The surface that the binder covers on this target, the minor capsid protein of a Rogunavirus (the sequence may be one domain of it), is largely greasy. Leucines, a valine and a methionine sit among threonines and tyrosines, and acidic residues lie towards one side. The binder is a nanobody, a single antibody domain that makes contact mainly through its three variable loops, CDR1, CDR2 and CDR3. All structures and all statements about binding here come from computation, not from experiment. Both chains are numbered sequentially from the first residue shown, not by an antibody scheme.

Target sequence: MITATCVMTNGSFTLLNEYEFKLDPINDQVEIVSDDGFAWKLHNEFDGYYGCNDAKGKHVSFLVYE

Starting nanobody sequence: QVQLVESGGGLVQTGDSLRLSCAASGRLSNVIILGWFRQAPGKERELVAAIVVDTDETYYADFAKGRFTISRDNAKNMLYLRMSSLKPEDTAVYYCAAFLRQIIGGLILLSEYWGQGTQVTVSS

Folding the sequences together gives this model.
């Protein structure tokens, strides 16, 4: 389990809260659970950043750090 | 590497408005989030409002929505919090904070810098 901090949100995640990533070993992807309990698939975007766009094009982003 | 100095706190009455200021200096290029936090006696520090630097998108705690406005002046390296309709429960020390993404020796770090705080007291 890897811990990441939310650094950009569409409202489904709380800014600056920590979330736990689950690696998807089959697809080399990261899973995270939103505040309302839905699983999201994220990809690495830039050194340490993981994120995706929601269906409306709003971006969510998380920073993995030491 | 970042210094933050808050000002503008004081004693006010219920219903008053107050503007807090935060002067930022130092190496600001890695700042990803600027924010205001507060801590009342016996309580944990809590987020009031924040700005994501890359997008200028703002976020507010539920208690702050509709009453508080965060803004910044990049030319002067200032962060502001305008508070209106103040209530006794807003009494707290208010802190300016900067969150930085840094890469040092190949490690990604999230660094936090905090001001000294400014007291806001709202009387009945």
């Amino acid at each position: 389990m890897i811990t990441a901090t939310c650094v950009m949100t569409n409202g489904s995640f709380t800014l600056l809260n920590e979330y736990e990533f689950k690696l998807d070993p089959i697809n080399d992807q990261v899973e995270i659970v939103s505040d309302d309990g839905f699983a999201w698939k994220l990809h690495n975007e830039f050194d340490g950043y993981y994120g995706c766009n929601d269906a409306k094009g709003k971006h969510v982003s998380f920073l993995v750090y030491e | 590497q970042v210094q933050l100095v808050e000002s503008g706190g004081g004693l006010v009455q219920t219903g008053d408005s107050l503007r807090l200021s935060c002067a930022a200096s130092g190496r600001l290029s890695n700042v990803i989030i600027l924010g205001w936090f507060r801590q009342a006696p016996g309580k944990e520090r809590e987020l009031v409002a924040a700005i994501v630097v890359d997008t200028d998108e703002t976020y507010y705690a539920d208690f702050a929505k509709g009453r508080f406005t965060i803004s910044r002046d990049n030319a002067k390296n200032m962060l502001y919090l305008r508070m209106s309709s103040l209530k006794p429960e807003d009494t707290a020390v208010y802190y300016c904070a900067a969150f930085l993404r840094q890469i040092i020796g190949g490690l990604i770090l999230l660094s936090e810098y905090w001001g000294q705080g400014t007291q806001v007291t709202v009387s009945s």

In the starting model, CDR1 places Ile32 on target Val7, and Ile33 on target Val7, Leu15 and Leu16. Tyr59 of CDR2 lies against target Thr9 and Leu15, and its side chain hydrogen-bonds to the backbone of Thr9. Framework Phe37 and CDR3 Phe99 both rest on target Leu16. Further along CDR3, Arg101 contacts target Asp47, Tyr49 and Leu63 and hydrogen-bonds to the Asp47 backbone. Leu107 meets target Glu66, Ile108 touches Asp47, Leu63 and Tyr65 and pairs backbone to backbone with Glu66, and Leu110 covers Thr5, Leu63 and Tyr65. This design is the first incumbent, and each variant below is compared with the incumbent of the moment.

The first variant carries p.Leu110Tyr, near the end of CDR3, where the leucine sits against target Thr5, Leu63 and Tyr65. For the p.Leu110Tyr variant, the predicted strength of binding shrinks greatly, and the incumbent stays. The model offers no reliable placement for Tyr110, so no new contacts can be read. A plausible reason is that tyrosine is bulkier than leucine and brings a polar hydroxyl to a greasy spot.

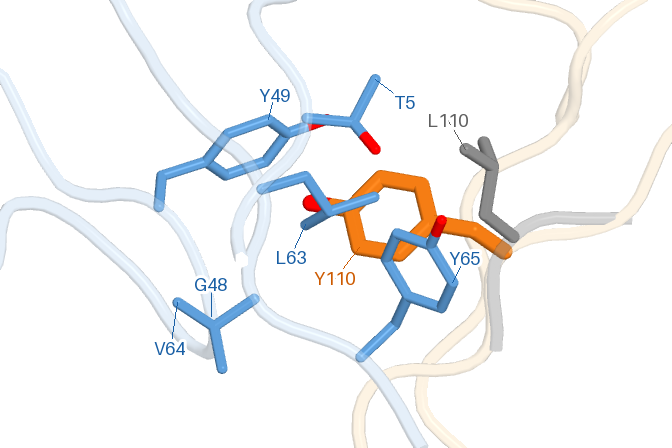
Close-up of p.Leu110Tyr laid onto the earlier design's pose, with the old side chain in gray, the new one in orange and target residues, including Thr5, Leu63 and Tyr65, in blue. Each close-up shows one of several predicted models, with close polar atoms joined by dashes; the text counts only contacts that most of the models share.

The next substitution is p.Tyr59Ile in CDR2. The tyrosine contacts target Thr9 and Leu15 and hydrogen-bonds through its side chain to the Thr9 backbone. With p.Tyr59Ile, predicted binding weakens by a large margin, and the incumbent is kept. The position of Ile59 on the target is not modelled with confidence. Isoleucine is greasy enough for Leu15 but has neither an aromatic ring nor a hydroxyl, which may be what is missed.

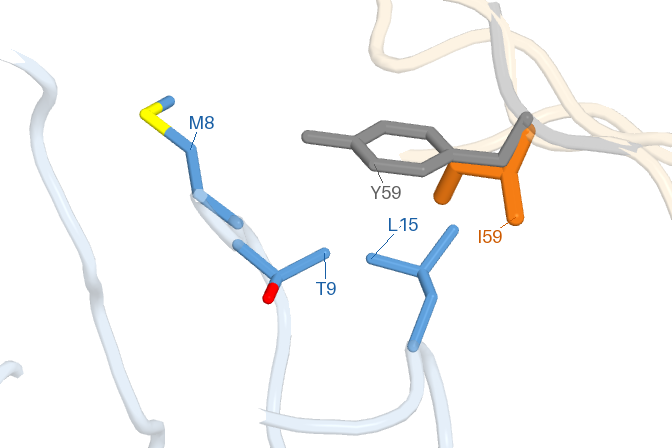
Close-up of p.Tyr59Ile laid onto the earlier design's pose, near target Met8, Thr9 and Leu15.

A fourfold variant follows, p.Ile32Met/Tyr59Asn/Phe99Tyr/Ile103Arg. Ile32 touches target Val7, Tyr59 holds Thr9 and Leu15 as before, Phe99 covers Leu16, and Ile103 in CDR3 makes only marginal contact with Asp47. I'd call p.Ile32Met/Tyr59Asn/Phe99Tyr/Ile103Arg a clear loser for binding the target, as far as the prediction goes, and it is not carried forward. None of the four new side chains has a dependable position. The loss cannot be assigned to one of them, though exchanging the large ring at 59 for a small polar asparagine is a plausible contributor.

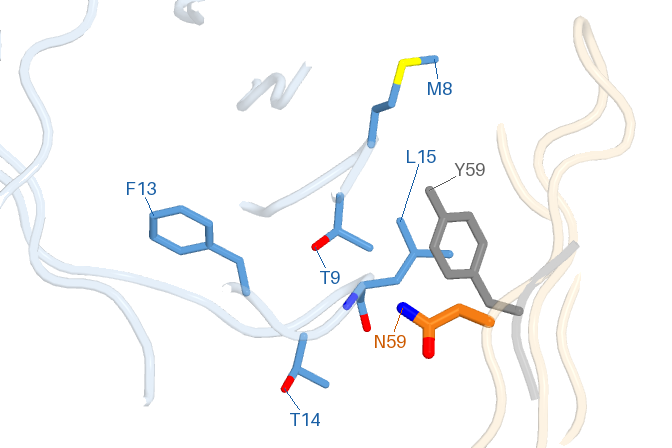
Close-up of p.Tyr59Asn from the fourfold variant, near target Thr9, Phe13, Thr14 and Leu15.

Another four substitutions come together in p.Ile32His/Ile33Met/Val52Leu/Leu110Phe. Ile32 and Ile33 cover target Val7, with Ile33 also reaching Leu15 and Leu16. Val52 of CDR2 lies at the edge of contact with Val7, Met8 and Leu15, and Leu110 sits on Thr5, Leu63 and Tyr65. The combination p.Ile32His/Ile33Met/Val52Leu/Leu110Phe renders the binder far less potent at binding the target, according to the model, so the incumbent remains. Again the new contacts cannot be read. Three of the replacements are still greasy, so a change of size or shape may matter as much as polarity, but the variant does not show at which position.

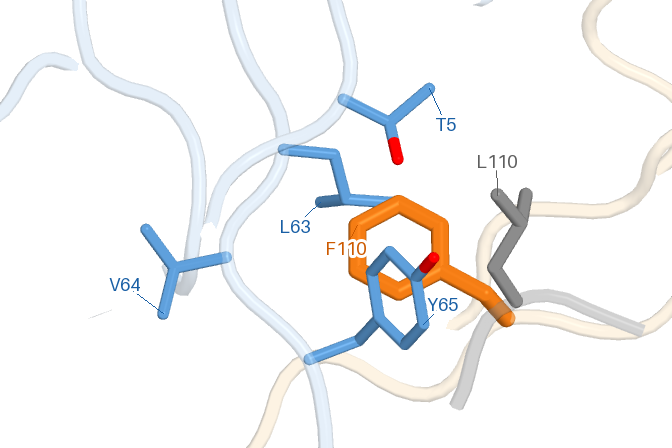
Close-up of p.Leu110Phe from the fourfold variant, laid onto the earlier design's pose, near target Thr5, Leu63 and Tyr65.

The variant p.Ile32Ala/Phe99Val/Arg101Val/Leu110Lys trims Ile32 on target Val7 and Phe99 on Leu16. It also replaces Arg101, which hydrogen-bonds to the Asp47 backbone and touches Tyr49 and Leu63, and puts a charge in place of Leu110. It is built from the incumbent. Toward the target, it is predicted to be much the weaker binder, and it is dropped. No trustworthy pose shows where the new side chains go. The changes remove a positive charge near Asp47 and add one beside greasy Leu63, and both are likely to hurt, although their shares cannot be separated.

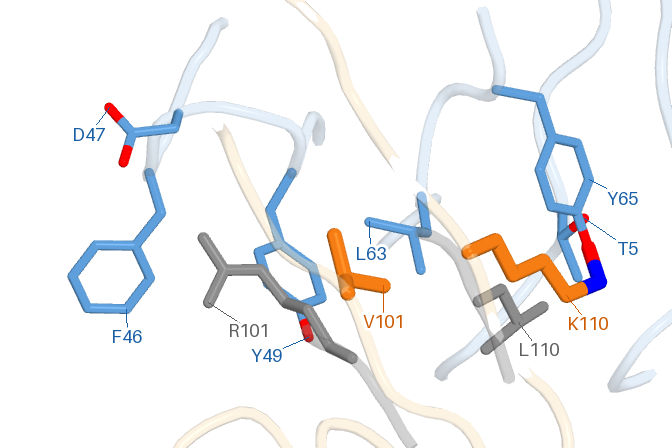
Close-up of p.Leu110Lys and p.Arg101Val from the fourfold variant, near target Thr5, Asp47, Tyr49, Leu63 and Tyr65.

A single substitution, p.Leu109Tyr, comes next. Leu109 lies in CDR3 between two contacting residues, yet itself only grazes target Tyr65 and Glu66. For the p.Leu109Tyr variant, the predicted strength of binding grows, and this design becomes the new incumbent. Tyr109 now makes firm contact with Glu66. The likely reason is size, since the larger aromatic side chain can cover more of the target than leucine does.

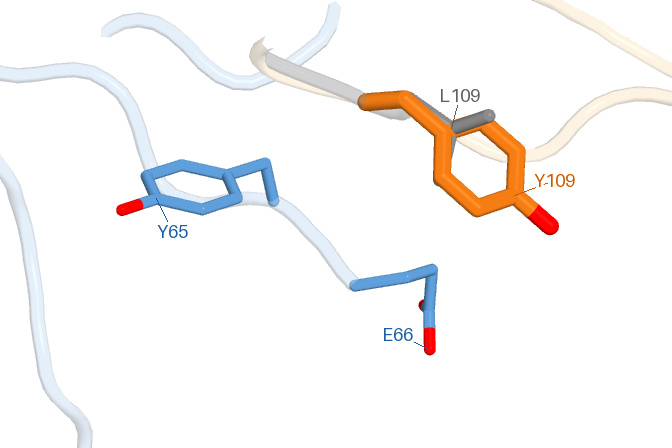
Close-up of p.Leu109Tyr, near target Tyr65 and Glu66.

On that new incumbent, p.Asn30Asp changes a CDR1 residue that has no steady contact with the target. With p.Asn30Asp, predicted binding holds steady, and the incumbent is unchanged. Asp30 makes no steady contact either. The added negative charge seems to lie too far from the target to matter.

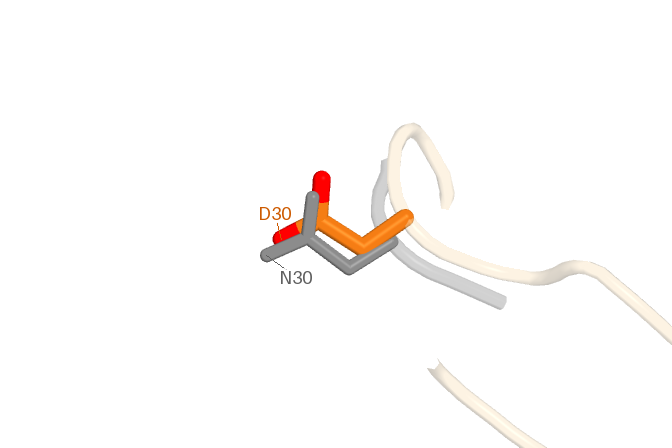
Close-up of p.Asn30Asp, with no target residue close enough to be drawn.

The variant p.Ile32Gly/Ile33Asp/Leu107Asn/Leu110Ser alters both loops that flank the greasy surface. Ile32 and Ile33 cover target Val7, with Ile33 also on Leu15 and Leu16, while Leu107 touches Glu66 and Leu110 sits on Thr5, Leu63 and Tyr65. I'd call p.Ile32Gly/Ile33Asp/Leu107Asn/Leu110Ser a loser for binding the target, predicted to fall a long way behind, and the incumbent stands. The model cannot settle the new side chains. All four greasy residues give way to smaller or polar ones, one of them charged, which probably strips away much of the nonpolar contact. No single change can be blamed.

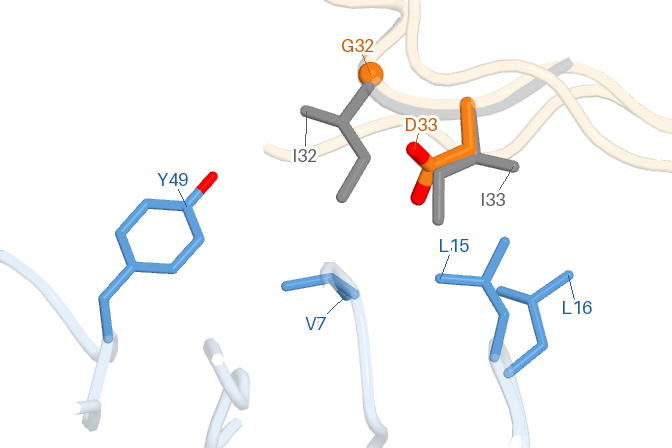
Close-up of p.Ile33Asp and p.Ile32Gly from the fourfold variant, laid onto the earlier design's pose, near target Val7, Leu15 and Leu16.

In CDR3, p.Ile103Val shortens a side chain that now rests on target Asp47. The substitution p.Ile103Val renders the binder neither more nor less potent at binding the target in the prediction, and the incumbent is retained. Val103 has no steady contact with the target. The touch between a greasy isoleucine and a charged aspartate is probably worth little, so losing it costs little.

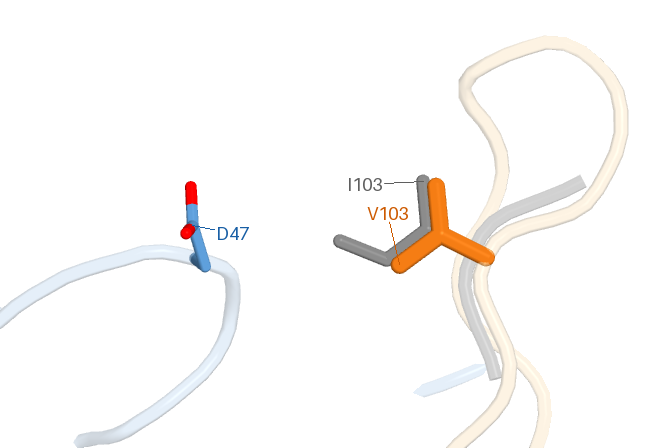
Close-up of p.Ile103Val, near target Asp47.

Back in CDR1, p.Val31Thr exchanges a greasy residue for a polar one of similar size. Val31 has no steady contact with the target, unlike its neighbors Ile32 and Ile33. The variant is built from the incumbent. Toward the target, it is predicted to be neither stronger nor weaker, and it is not carried forward. Thr31 also makes no steady contact, which fits a side chain that takes no direct part in the interface.

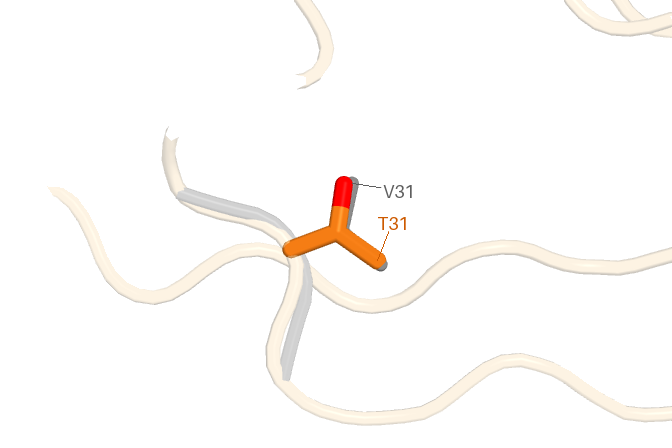
Close-up of p.Val31Thr, with no target residue close enough to be drawn.

The substitution p.Arg101Pro removes the arginine of CDR3. In the incumbent, its side chain hydrogen-bonds to the backbone of target Asp47, forms a salt bridge with that same residue, and lies against Tyr49 and Leu63. For the p.Arg101Pro variant, the expected strength of binding shrinks severely, and the incumbent stays. No confident contacts remain to be read. Proline has no charge with which to answer Asp47 and also stiffens the backbone, and either could account for the loss.

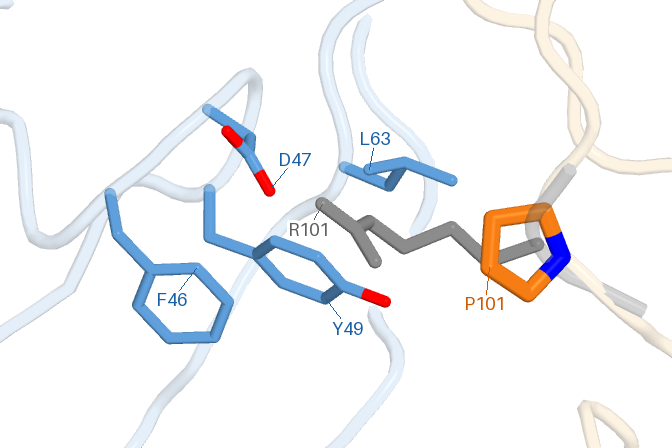
Close-up of p.Arg101Pro, near target Asp47, Tyr49 and Leu63.

One aromatic ring replaces another in p.Phe99Trp, at the CDR3 position that covers target Leu16. With p.Phe99Trp, binding holds steady in the prediction, and the incumbent is kept. Trp99 still rests on Leu16. Both side chains are large, aromatic and mostly greasy, which probably explains why the exchange is tolerated.

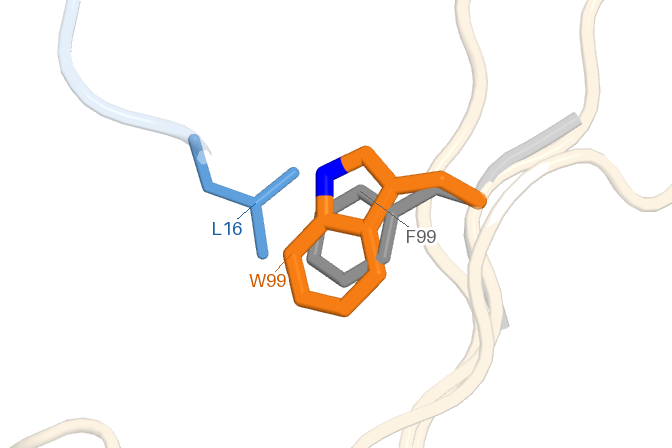
Close-up of p.Phe99Trp, near target Leu16.

Position 103 changes again in p.Ile103Tyr, where the isoleucine touches target Asp47. I'd call p.Ile103Tyr a loser for binding the target, by a plain though not drastic predicted margin, and it is set aside. Tyr103 gains a hydrogen bond to Asp47, so the listed contacts do not explain the result. The extra bulk may carry a cost that the new bond does not repay.

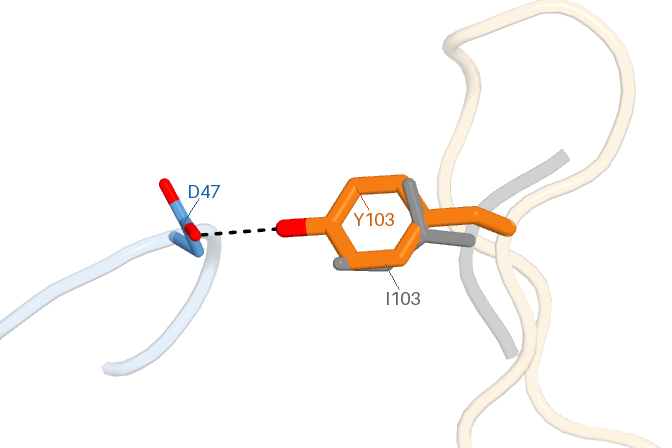
Close-up of p.Ile103Tyr, near target Asp47.

In p.Tyr109Arg, a positive charge takes the place of the tyrosine that touches target Glu66. The substitution p.Tyr109Arg renders the binder far less potent at binding the target, by the model's estimate, and the incumbent remains. Arg109 merely brushes Tyr65 and forms no salt bridge with Glu66. Nearby, Leu107 loses its contact with Glu66, and Ile108 loses its backbone pairing there. Opposite charge alone apparently does not make up for the lost aromatic contact.

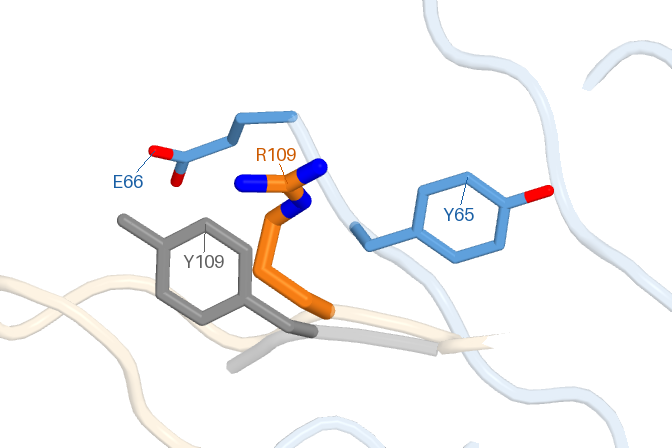
Close-up of p.Tyr109Arg, near target Tyr65 and Glu66.

The variant p.Ile32Leu/Val52Thr/Arg101Thr/Leu110Ile makes four fairly conservative-looking changes, apart from the lost arginine. Ile32 touches target Val7, Val52 touches Leu15, Arg101 holds Asp47 by hydrogen bond and salt bridge, and Leu110 covers Thr5, Leu63 and Tyr65. It is built from the incumbent. Toward the target, it is predicted to be the weaker binder by a wide gap, and it goes no further. The new side chains have no reliable placement. Loss of the positive charge facing Asp47 is a likely contributor, but the other three changes cannot be cleared.

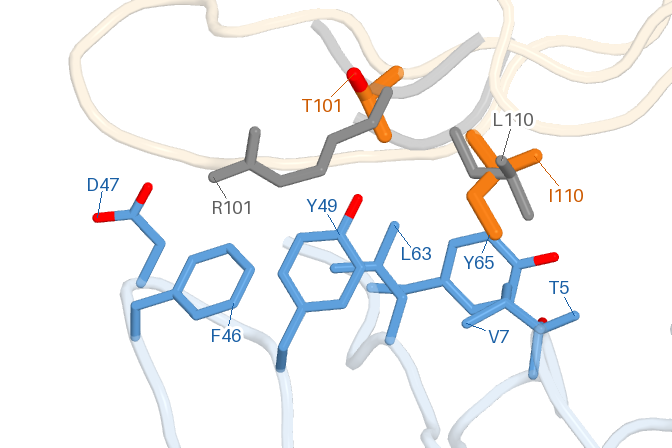
Close-up of p.Leu110Ile and p.Arg101Thr from the fourfold variant, near target Thr5, Asp47, Tyr49, Leu63 and Tyr65.

Next comes p.Asn30Asp/Asp54Ile/Thr58Pro/Ile103Val. Asn30 in CDR1 and Asp54 and Thr58 in CDR2 have no steady contact with the target, while Ile103 touches Asp47. For the p.Asn30Asp/Asp54Ile/Thr58Pro/Ile103Val variant, the predicted strength of binding grows, and all four substitutions enter the new incumbent. Ile54 just reaches target Met8, and the unchanged Thr55 now contacts Met8 as well. Val103 loses its touch on Asp47, and Tyr59 loses its hydrogen bond to the Thr9 backbone. Since p.Asn30Asp and p.Ile103Val are each neutral alone, the gain may come from the CDR2 changes, perhaps through greasy contact near Met8. Neither of those is tested separately.

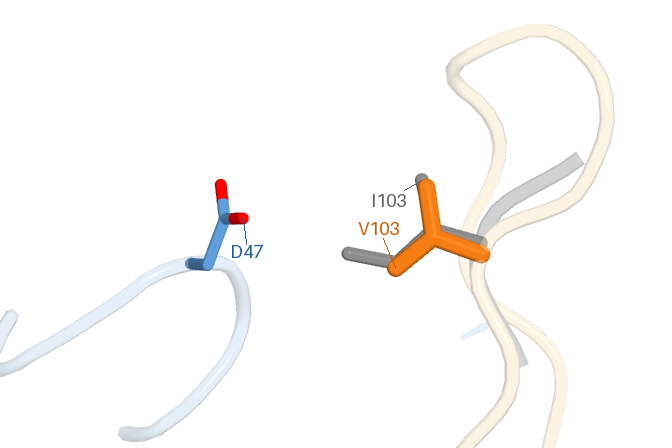
Close-up of p.Ile103Val from the fourfold variant, near target Asp47.

The last variant is p.Leu110Ile, now on its own, at the CDR3 position that covers target Thr5, Leu63 and Tyr65. With p.Leu110Ile, predicted binding weakens by a large margin, and the incumbent is unchanged. Ile110 keeps Thr5 and Leu63 but loses Tyr65. Close by, the backbone pairing of Ile108 with Glu66 and the contact of Tyr109 with Glu66 both disappear. The two side chains are equal in size and similarly greasy, so the difference probably lies in their shape.

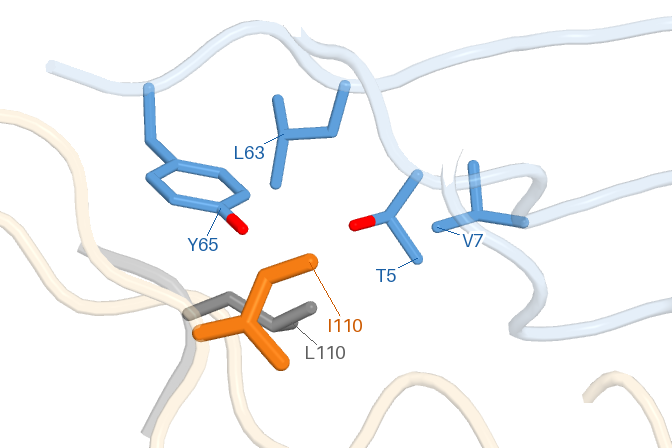
Close-up of p.Leu110Ile, near target Thr5, Leu63 and Tyr65.

The overall best design is therefore the incumbent that carries p.Asn30Asp/Asp54Ile/Thr58Pro/Ile103Val/Leu109Tyr relative to the start, and it is predicted to bind far better than the starting nanobody. Its modelled interface is confident and includes a salt bridge between binder Glu57 and target Lys58.

Final nanobody sequence: QVQLVESGGGLVQTGDSLRLSCAASGRLSDVIILGWFRQAPGKERELVAAIVVITDEPYYADFAKGRFTISRDNAKNMLYLRMSSLKPEDTAVYYCAAFLRQVIGGLIYLSEYWGQGTQVTVSS

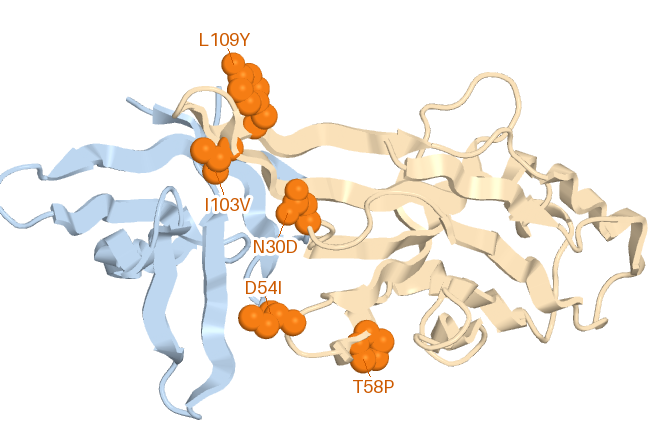
The whole final complex, with the target in pale blue, the binder in pale orange and the side chains that differ from the start shown as orange spheres.

Taken together, the predictions favor a binder that covers the greasy strip of Val7, Leu15 and Leu16 with nonpolar side chains. Ile32, Ile33 and Phe99 do this in the best design, helped by Val52 and Phe37. Position 99 accepts either phenylalanine or tryptophan. Every variant that alters Ile32, Ile33 or Val52 is predicted to be much worse, but always with other changes present, so the need for those exact residues is likely rather than shown.

Position 110 gives the firmest lesson. It calls for leucine, since tyrosine and even isoleucine are each heavily penalized alone. Position 101 calls for arginine, whose charge suits Asp47; proline fails there alone, and valine and threonine fail in combinations. Position 59 favors tyrosine over isoleucine, and because the best design lacks the hydrogen bond to Thr9, the ring's contacts with Thr9, Thr14 and Leu15 may matter more than that bond. Position 109 rewards a tyrosine against Glu66 and not an arginine, despite the opposite charge.

Positions 30 and 31 tolerate the small changes tried, and 103 accepts valine but not tyrosine. Greasy contact near Met8 from CDR2 looks promising, though its benefit is not isolated. What the predictions advise against is polar or reshaped side chains at 110, loss of the arginine at 101, and trust in a new hydrogen bond or an opposite charge as sufficient reason for a substitution.